Substitutions in a minibinder against an MGMT family protein

The surface covered by this binder lay on an MGMT family protein from Alteromonadaceae. It combined helices and loops, with positively charged arginine and lysine side chains beside a stretch of aromatic and aliphatic residues. All structures and binding effects described here, however plausible, were computed rather than measured.

Target sequence: MYLIEDATPAEKYKAILGVVKRVPKGCVATYSQIADIAGLPGRARMVGKALGATFASSEIPWFRVLRADGRIAFGADTHIGKEQAMHLSNETIEVKNMRVNLKLYQWRPESLWGDSTD

Starting binder sequence: MFSLIVKFIKKLAKLNEESSEIARILREIAERMENGEISSYEEASEELDKAIDFLDENEDKYEEVFDRFDDDEFAAFFFYLGREFNRRKEQ

The predicted pose of the binder on its target:
């Protein structure tokens, strides 16, 4: 993994959103995992800020990004928590008690990140 | 009206002694959001970042906060904050 701590804020946000876009359908990732893959270890807050700043983000699979231990959305009774659970269910990801089993669904990209697939 | 967001901030403040500096900082942020002095995502996220940076710089004093909230939980909160500001702007 290549670290980008010295990149501009715009470059960091672009890297974060690029990693989120790569989370496959049927998989999930945590905020910390996205930060690590983006080259920004310890910057989980920045992942949240980047996703929160993306106003028209239907192209970004924000719903595949979870809290620790597979928990979905802050405030499980919120509109966005229910929306996240619906999107995950539509991808046949089981959501039980507003939690996803990471052992079953967590994205494991090590081989995919370095591969050329054309 | 940021009632769930303000409730979370006040809950975080209450994990600490009422006279503690972090409790005062968090209550001030919540009050400024309630009265409209903080009215944009950029303003709110900046003030909350400063508060969490202060917590990180003083983690020996504030261990109970870190026992209950990890970085992913704070990240999800910032995501929720941004979505709520954008939703309210459309209304």
């Amino acid at each position: 993994m290549y670290l980008i701590e010295d990149a501009t804020p715009a470059e960091k946000y672009k890297a974060i959103l690029g990693v989120v876009k790569r989370v496959p359908k049927g998989c999930v990732a945590t905020y910390s995992q996205i930060a690590d893959i983006a080259g920004l270890p310890g910057r989980a807050r920045m992942v949240g800020k980047a996703l929160g700043a993306t106003f028209a983000s239907s192209e970004i699979p924000w719903f595949r990004v979870l809290r620790a231990d597979g928990r979905i959305a802050f405030g499980a009774d919120t509109h966005i928590g229910k929306e996240q659970a619906m999107h995950l269910s539509n991808e046949t990801i089981e959501v039980k008690n507003m939690r996803v089993n990471l052992k079953l669904y967590q994205w494991r990209p090590e081989s995919l990140w370095g591969d050329s697939t054309d | 009206m940021f009632s769930l967001i303000v409730k979370f901030i006040k809950k975080l403040a209450k994990l600490n002694e009422e006279s503690s500096e972090i409790a005062r900082i968090l209550r001030e942020i919540a009050e400024r959001m309630e009265n409209g002095e903080i009215s944009s995502y950029e303003e709110a996220s900046e003030e909350l970042d400063k508060a969490i940076d202060f917590l990180d710089e003083n983690e020996d004093k504030y261990e109970e906060v870190f026992d209950r909230f990890d970085d992913d939980e704070f990240a999800a909160f910032f995501f929720y904050l941004g979505r709520e500001f954008n939703r309210r702007k459309e209304q």

The binder, a 91-residue helical protein, met the target mainly through helices 3 and 5. Helix 3 presented aspartates to the target's Arg45 and Lys49, while helix 5 lay across the target's Tyr31, Gly48, Leu51 and Ile80. Each step changed the incumbent, meaning the best design so far, and was judged against it. Substitutions always refer to the binder.

1. F78K fell into a much lower class of predicted affinity. The binder's Phe78, on helix 5, had packed against the target's Arg45 and Lys49. Lysine kept only the Lys49 contact, and the binder's Asp49 lost its salt bridge to that same residue. An aromatic ring can lie along the hydrocarbon stems of basic side chains, whereas lysine probably brought unwelcome positive charge among them.

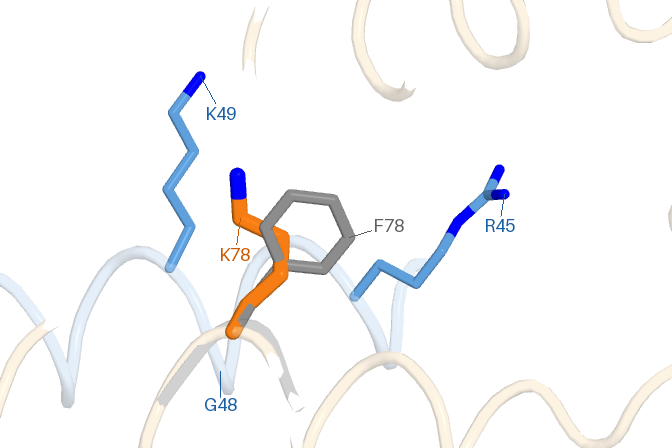
F78K beside the target's Arg45, Gly48 and Lys49, with the old side chain in gray, the new one in orange and target residues in blue. In every panel, a dashed line is a polar contact in that particular model; the text goes by what most predictions agree on, which may be fewer bonds.

2. The effect of Y41G on predicted binding was severely detrimental. The binder's Tyr41, on helix 3, had hydrogen-bonded to the backbone of the target's Lys49 and rested on Gly52 and Ala53. With glycine, the complex could not be modelled reliably. Losing both the ring and its hydroxyl plausibly removed an anchor, and glycine may also have loosened the helix.

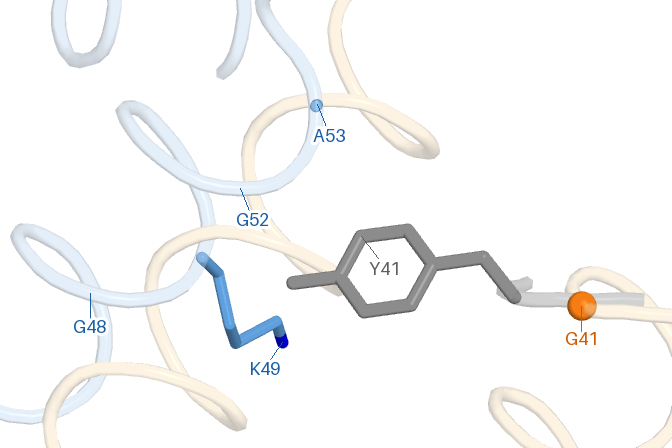
Y41G, laid onto the incumbent's pose, near the target's Gly48, Lys49, Gly52 and Ala53.

3. A76K appeared to impair binding greatly in the predictions. The binder's Ala76, on helix 5, had sat against the target's Tyr31 and Arg67, and the lysine variant found no dependable placement. A long, positive side chain may have been hard to fit there, especially beside an arginine.

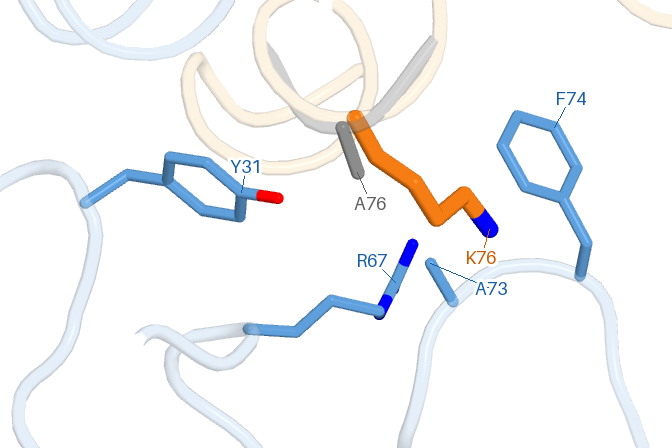
A76K near the target's Tyr31, Arg67, Ala73 and Phe74.

4. The F79I variant's predicted affinity increased, and it became the incumbent. On helix 5, the binder's Phe79 had contacted the target's Gly48, Leu51, Trp62 and Ile80. Isoleucine kept Gly48 and Leu51 but exchanged the others for Tyr31, Phe55 and Phe74. Nearby, the binder's Phe78 gained the target's Gly48, while its Ala75 and Ala76 gave up some packing. The compact, branched side chain seemed to let the helix settle differently into this hydrophobic patch.

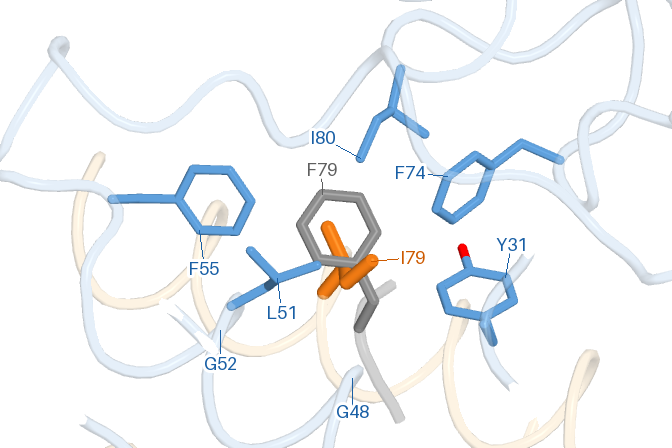
F79I among the target's Tyr31, Gly48, Leu51, Phe55, Phe74 and Ile80.

5. In the I52D/I79T variant, predicted recognition of the target was poorer. On helix 3, the binder's Asp52 replaced packing on the target's Arg45 with a salt bridge. The binder's Asp71 also paired with that arginine, but its Asp49 and Asp53 stopped doing so. Thr79 hydrogen-bonded to the target's Tyr31 and the backbone of Gly48 and kept Leu51, yet lost Phe55 and Phe74. The new polar bonds apparently did not repay what was lost, though neither substitution was tested alone.

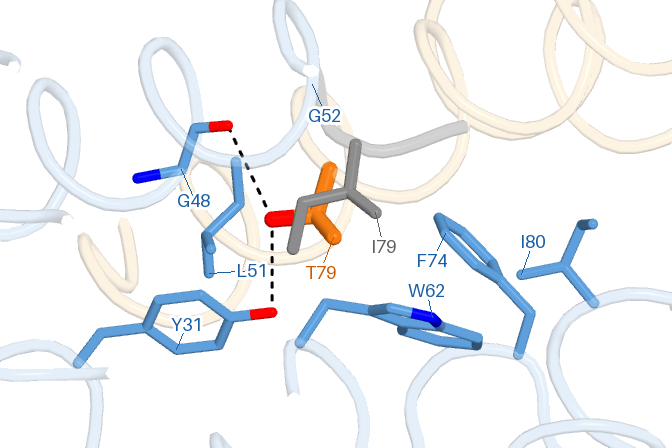
I79T near the target's Tyr31, Gly48, Leu51, Trp62 and Phe74.

6. Introduced together, L4E/Y80N gave an improved predicted affinity, and both were carried forward. On helix 1, the binder's Leu4 had made no lasting contact, whereas Glu4 reached the target's Thr78. On helix 5, Asn80 touched the target's Ile80, as the incumbent's tyrosine had. Elsewhere, the binder's Glu73 lost a salt bridge to the target's Arg67, and its Asn86 left Phe55. Polar side chains may have suited this edge of the site, but the credit could not be divided.

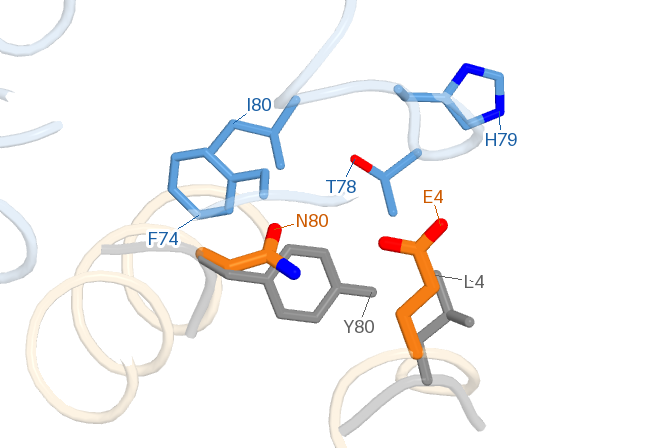
L4E/Y80N near the target's Phe74, Thr78, His79 and Ile80.

7. A75V dropped the design into a far weaker class of predicted affinity. The binder's Ala75, on helix 5, had packed against the target's Tyr31, and valine left the docking uncertain. Even this modest enlargement may have been too much where the two proteins came so close. Valine is also less comfortable in a helix than alanine.

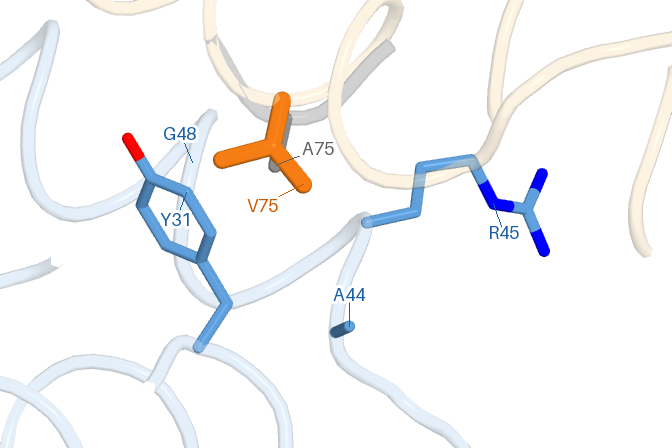
A75V beside the target's Tyr31, Ala44, Arg45 and Gly48.

8. The effect of I25R on predicted binding was essentially neutral, so the incumbent stayed. Neither isoleucine nor arginine at this helix 2 position held a contact with the target, which probably explains why so large a chemical change mattered so little.

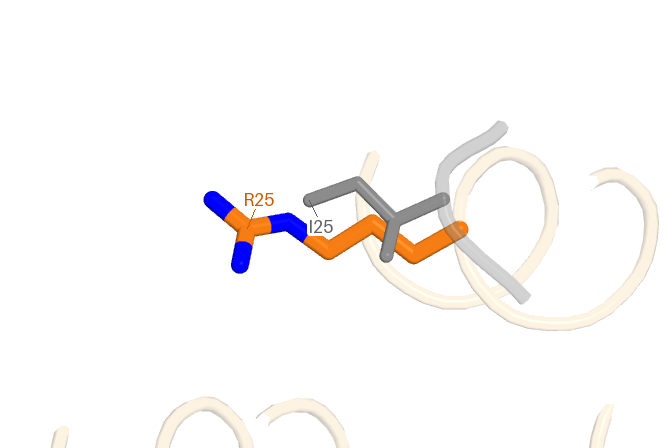
I25R, with no target residue near enough to be drawn.

9. A75E/R83K appeared to weaken modelled binding sharply. Both positions lay on helix 5. The binder's Lys83 preserved the arginine's packing on the target's Phe55 and Ile80 and its salt bridge to Glu83. Glu75 reached beyond the target's Tyr31 to Ala44 and Arg45. Amid shifts elsewhere, the binder's Asp72 left Tyr31 and its Phe74 left Arg45. Crowding at position 75 would agree with the valine result, although a cost from R83K could not be excluded.

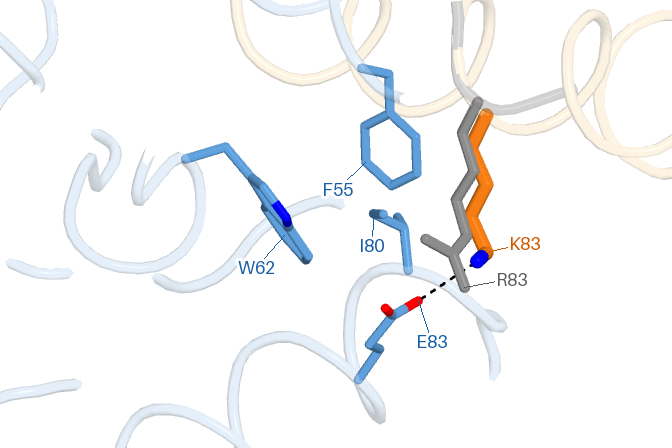
R83K near the target's Phe55, Trp62, Ile80 and Glu83.

10. The A76M/G82L variant's predicted affinity decreased steeply. In the incumbent's helix 5, Ala76 packed on the target's Ala73 and Phe74, while Gly82 only grazed the target's Gly52 and Phe55. With both enlarged, no trustworthy complex emerged. Either side chain could have propped the helix away from the surface.

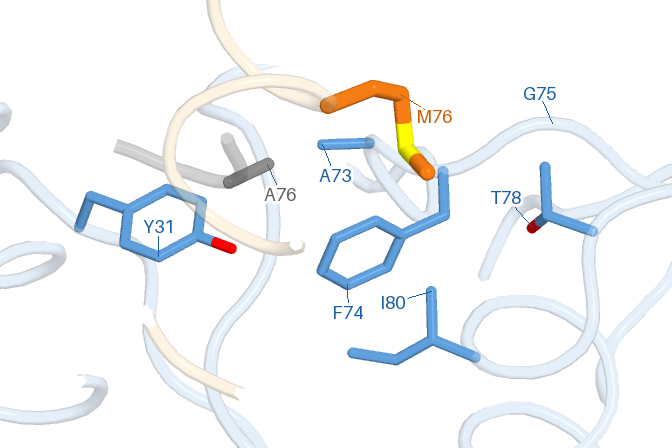
A76M, laid onto the incumbent's pose, near the target's Tyr31, Ala73, Phe74 and Thr78.

11. In the I52W/A75T variant, modelled recognition of the target was much poorer. The binder's Trp52 packed on the target's Arg45, as isoleucine had. Thr75 kept the target's Tyr31, added Ala44 and Arg45, and hydrogen-bonded to the Arg45 backbone. Farther along helix 5, Asn86 lost the target's Ala56. The added contacts did not explain the decline, but a larger residue at position 75 had again accompanied a heavy loss. The tryptophan may have contributed too.

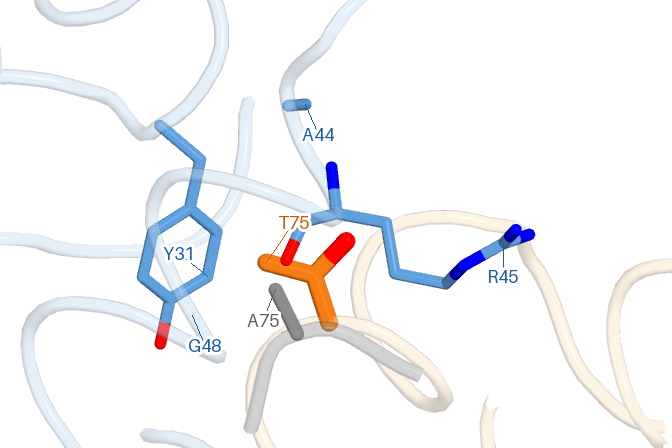
A75T beside the target's Tyr31, Ala44, Arg45 and Gly48.

12. Introduced into the binder, E73D gave a higher predicted affinity and was kept. The binder's Glu73, early in helix 5, had only brushed the target's Arg67, whereas aspartate formed a salt bridge with it. The binder's Ile79 meanwhile lost the target's Phe74. Since the charge was unchanged, the gain probably came from geometry, with the shorter side chain holding its carboxylate in a better place.

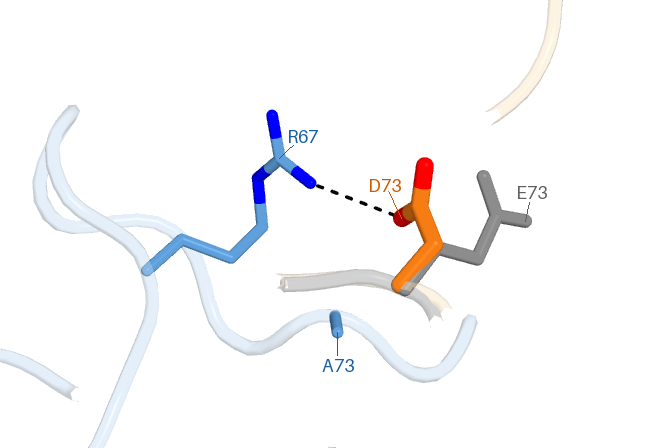
E73D near the target's Arg67 and Ala73.

13. The predicted affinity class for E57A was about the same, and the substitution was not kept. The binder's Glu57 shared helix 3 with the aspartates that engaged the target, but neither it nor alanine made a persistent contact. This particular negative charge seemed dispensable.

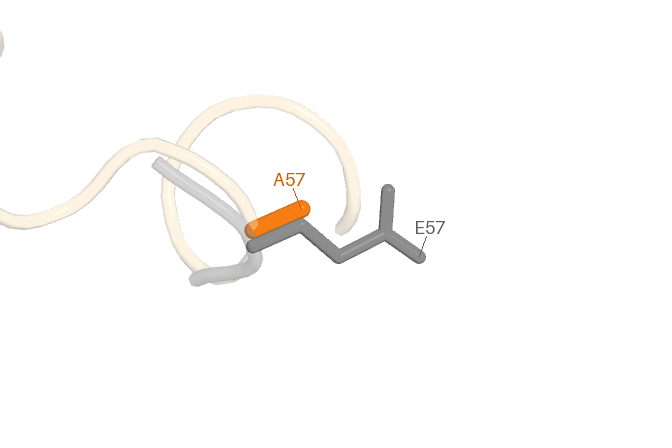
E57A, with no target residue within drawing range.

14. The effect of I5V/K89A on predicted binding was favorable, and the variant became the incumbent. Neither position 5 on helix 1 nor position 89 on helix 5 touched the target consistently, before or after, so contacts offered no explanation. Subtler packing within the binder, or less positive charge near a basic target surface, might have helped.

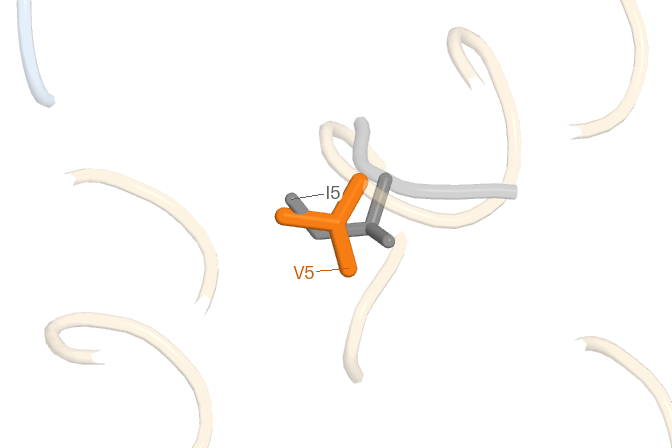
I5V, with no target residue close enough to show.

15. L55A/F78A appeared to impair predicted binding severely. Position 55, on the binder's helix 3, had no regular target contact in either form. The binder's Ala78 still touched the target's Gly48 and Lys49 but could not reach Arg45 as phenylalanine had. That echoed F78K and suggested that the ring itself mattered, although removing Leu55 might also have weakened the binder's fold.

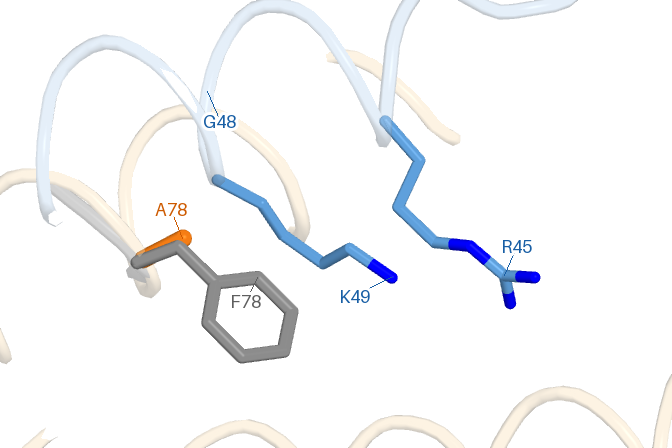
F78A beside the target's Arg45, Gly48 and Lys49.

16. The E31D variant's predicted affinity was roughly maintained, leaving the incumbent in place. Both acids stayed clear of the target at this position on the binder's helix 2. This was the same exchange as E73D, but here it had no target partner.

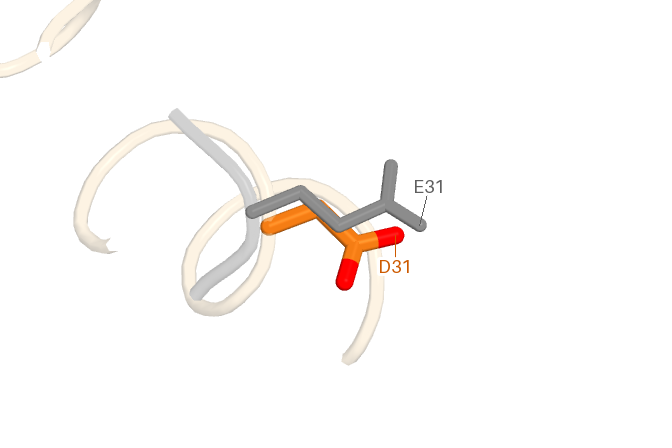
E31D, with no target residue nearby to draw.

17. In the A76G/F78V variant, predicted recognition of the target was far poorer, and no convincing binding arrangement was found. The binder's Ala76 had rested on the target's Phe74, and its Phe78 on Arg45, Gly48 and Lys49. Both substitutions removed packing surface and could have destabilized helix 5. Their effects were inseparable, but with lysine, methionine and now glycine at position 76, the pattern suggested a need for alanine's particular fit.

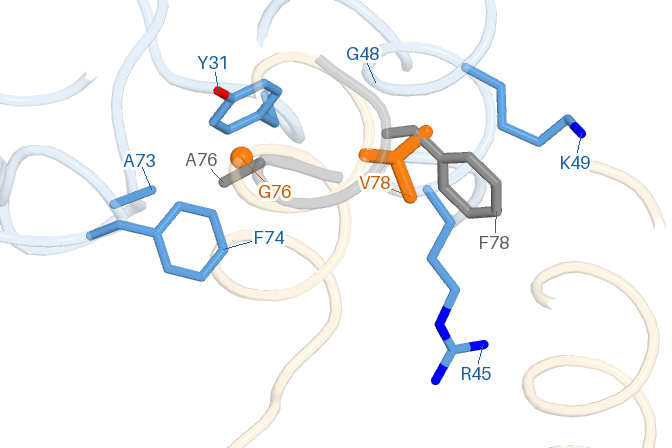
A76G/F78V near the target's Tyr31, Arg45, Gly48, Lys49, Ala73 and Phe74.

18. Introduced into the binder, D67E gave a predicted affinity that was broadly conserved, and it was not adopted. Neither acid at this helix 4 position engaged the target steadily, so the extra length presumably had nothing to reach.

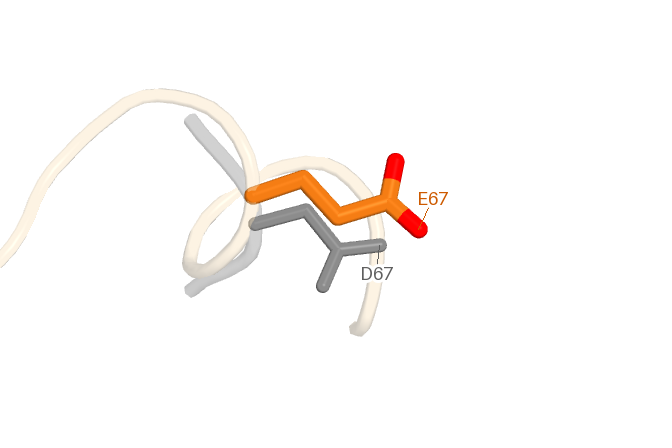
D67E, with no target residue close enough to appear.

The best design was the incumbent from step 14, carrying L4E/I5V/E73D/F79I/Y80N/K89A. It was predicted to bind far better than the starting design, with a confidently modelled interface.

Final binder sequence: MFSEVVKFIKKLAKLNEESSEIARILREIAERMENGEISSYEEASEELDKAIDFLDENEDKYEEVFDRFDDDDFAAFFINLGREFNRRAEQ

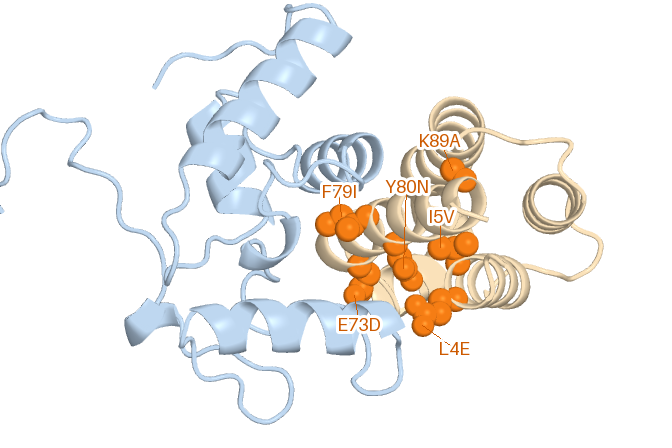
The final complex, with the target in pale blue, the binder in pale orange and side chains that differ from the start as orange spheres.

The predictions favored a close-fitting helix 5 flanked by well-placed acids. At its center, binder position 79 did best as isoleucine, which in the final model packed on the target's Tyr31, Gly48, Leu51, Phe55 and Trp62. Position 78 favored phenylalanine across the target's Arg45, Gly48 and Lys49, and positions 75 and 76 favored alanine against its Tyr31 and Phe74. On helix 3, Tyr41 supplied a ring and a hydrogen bond that glycine could not replace.

Around that core, the binder's Asp49 and Asp53 paired with the target's Arg45, and Asp49 also with Lys49. The target's Arg67 drew the binder's Asp70 and Asp73, with aspartate preferred over glutamate at 73. At the other edge, the binder's Arg83 paired with the target's Glu83, Glu4 hydrogen-bonded to the backbone of the target's His79, and Asn80 lay on its Phe74 and Ile80. Of these acidic and edge positions, only 73 was tested in isolation.

The predictions argued against enlarging binder position 75, replacing Ala76, or removing the ring at 41 or 78. They also cautioned against trading hydrophobic packing for polar bonds at 52 and 79 together, and against assuming that added contacts meant a better fit.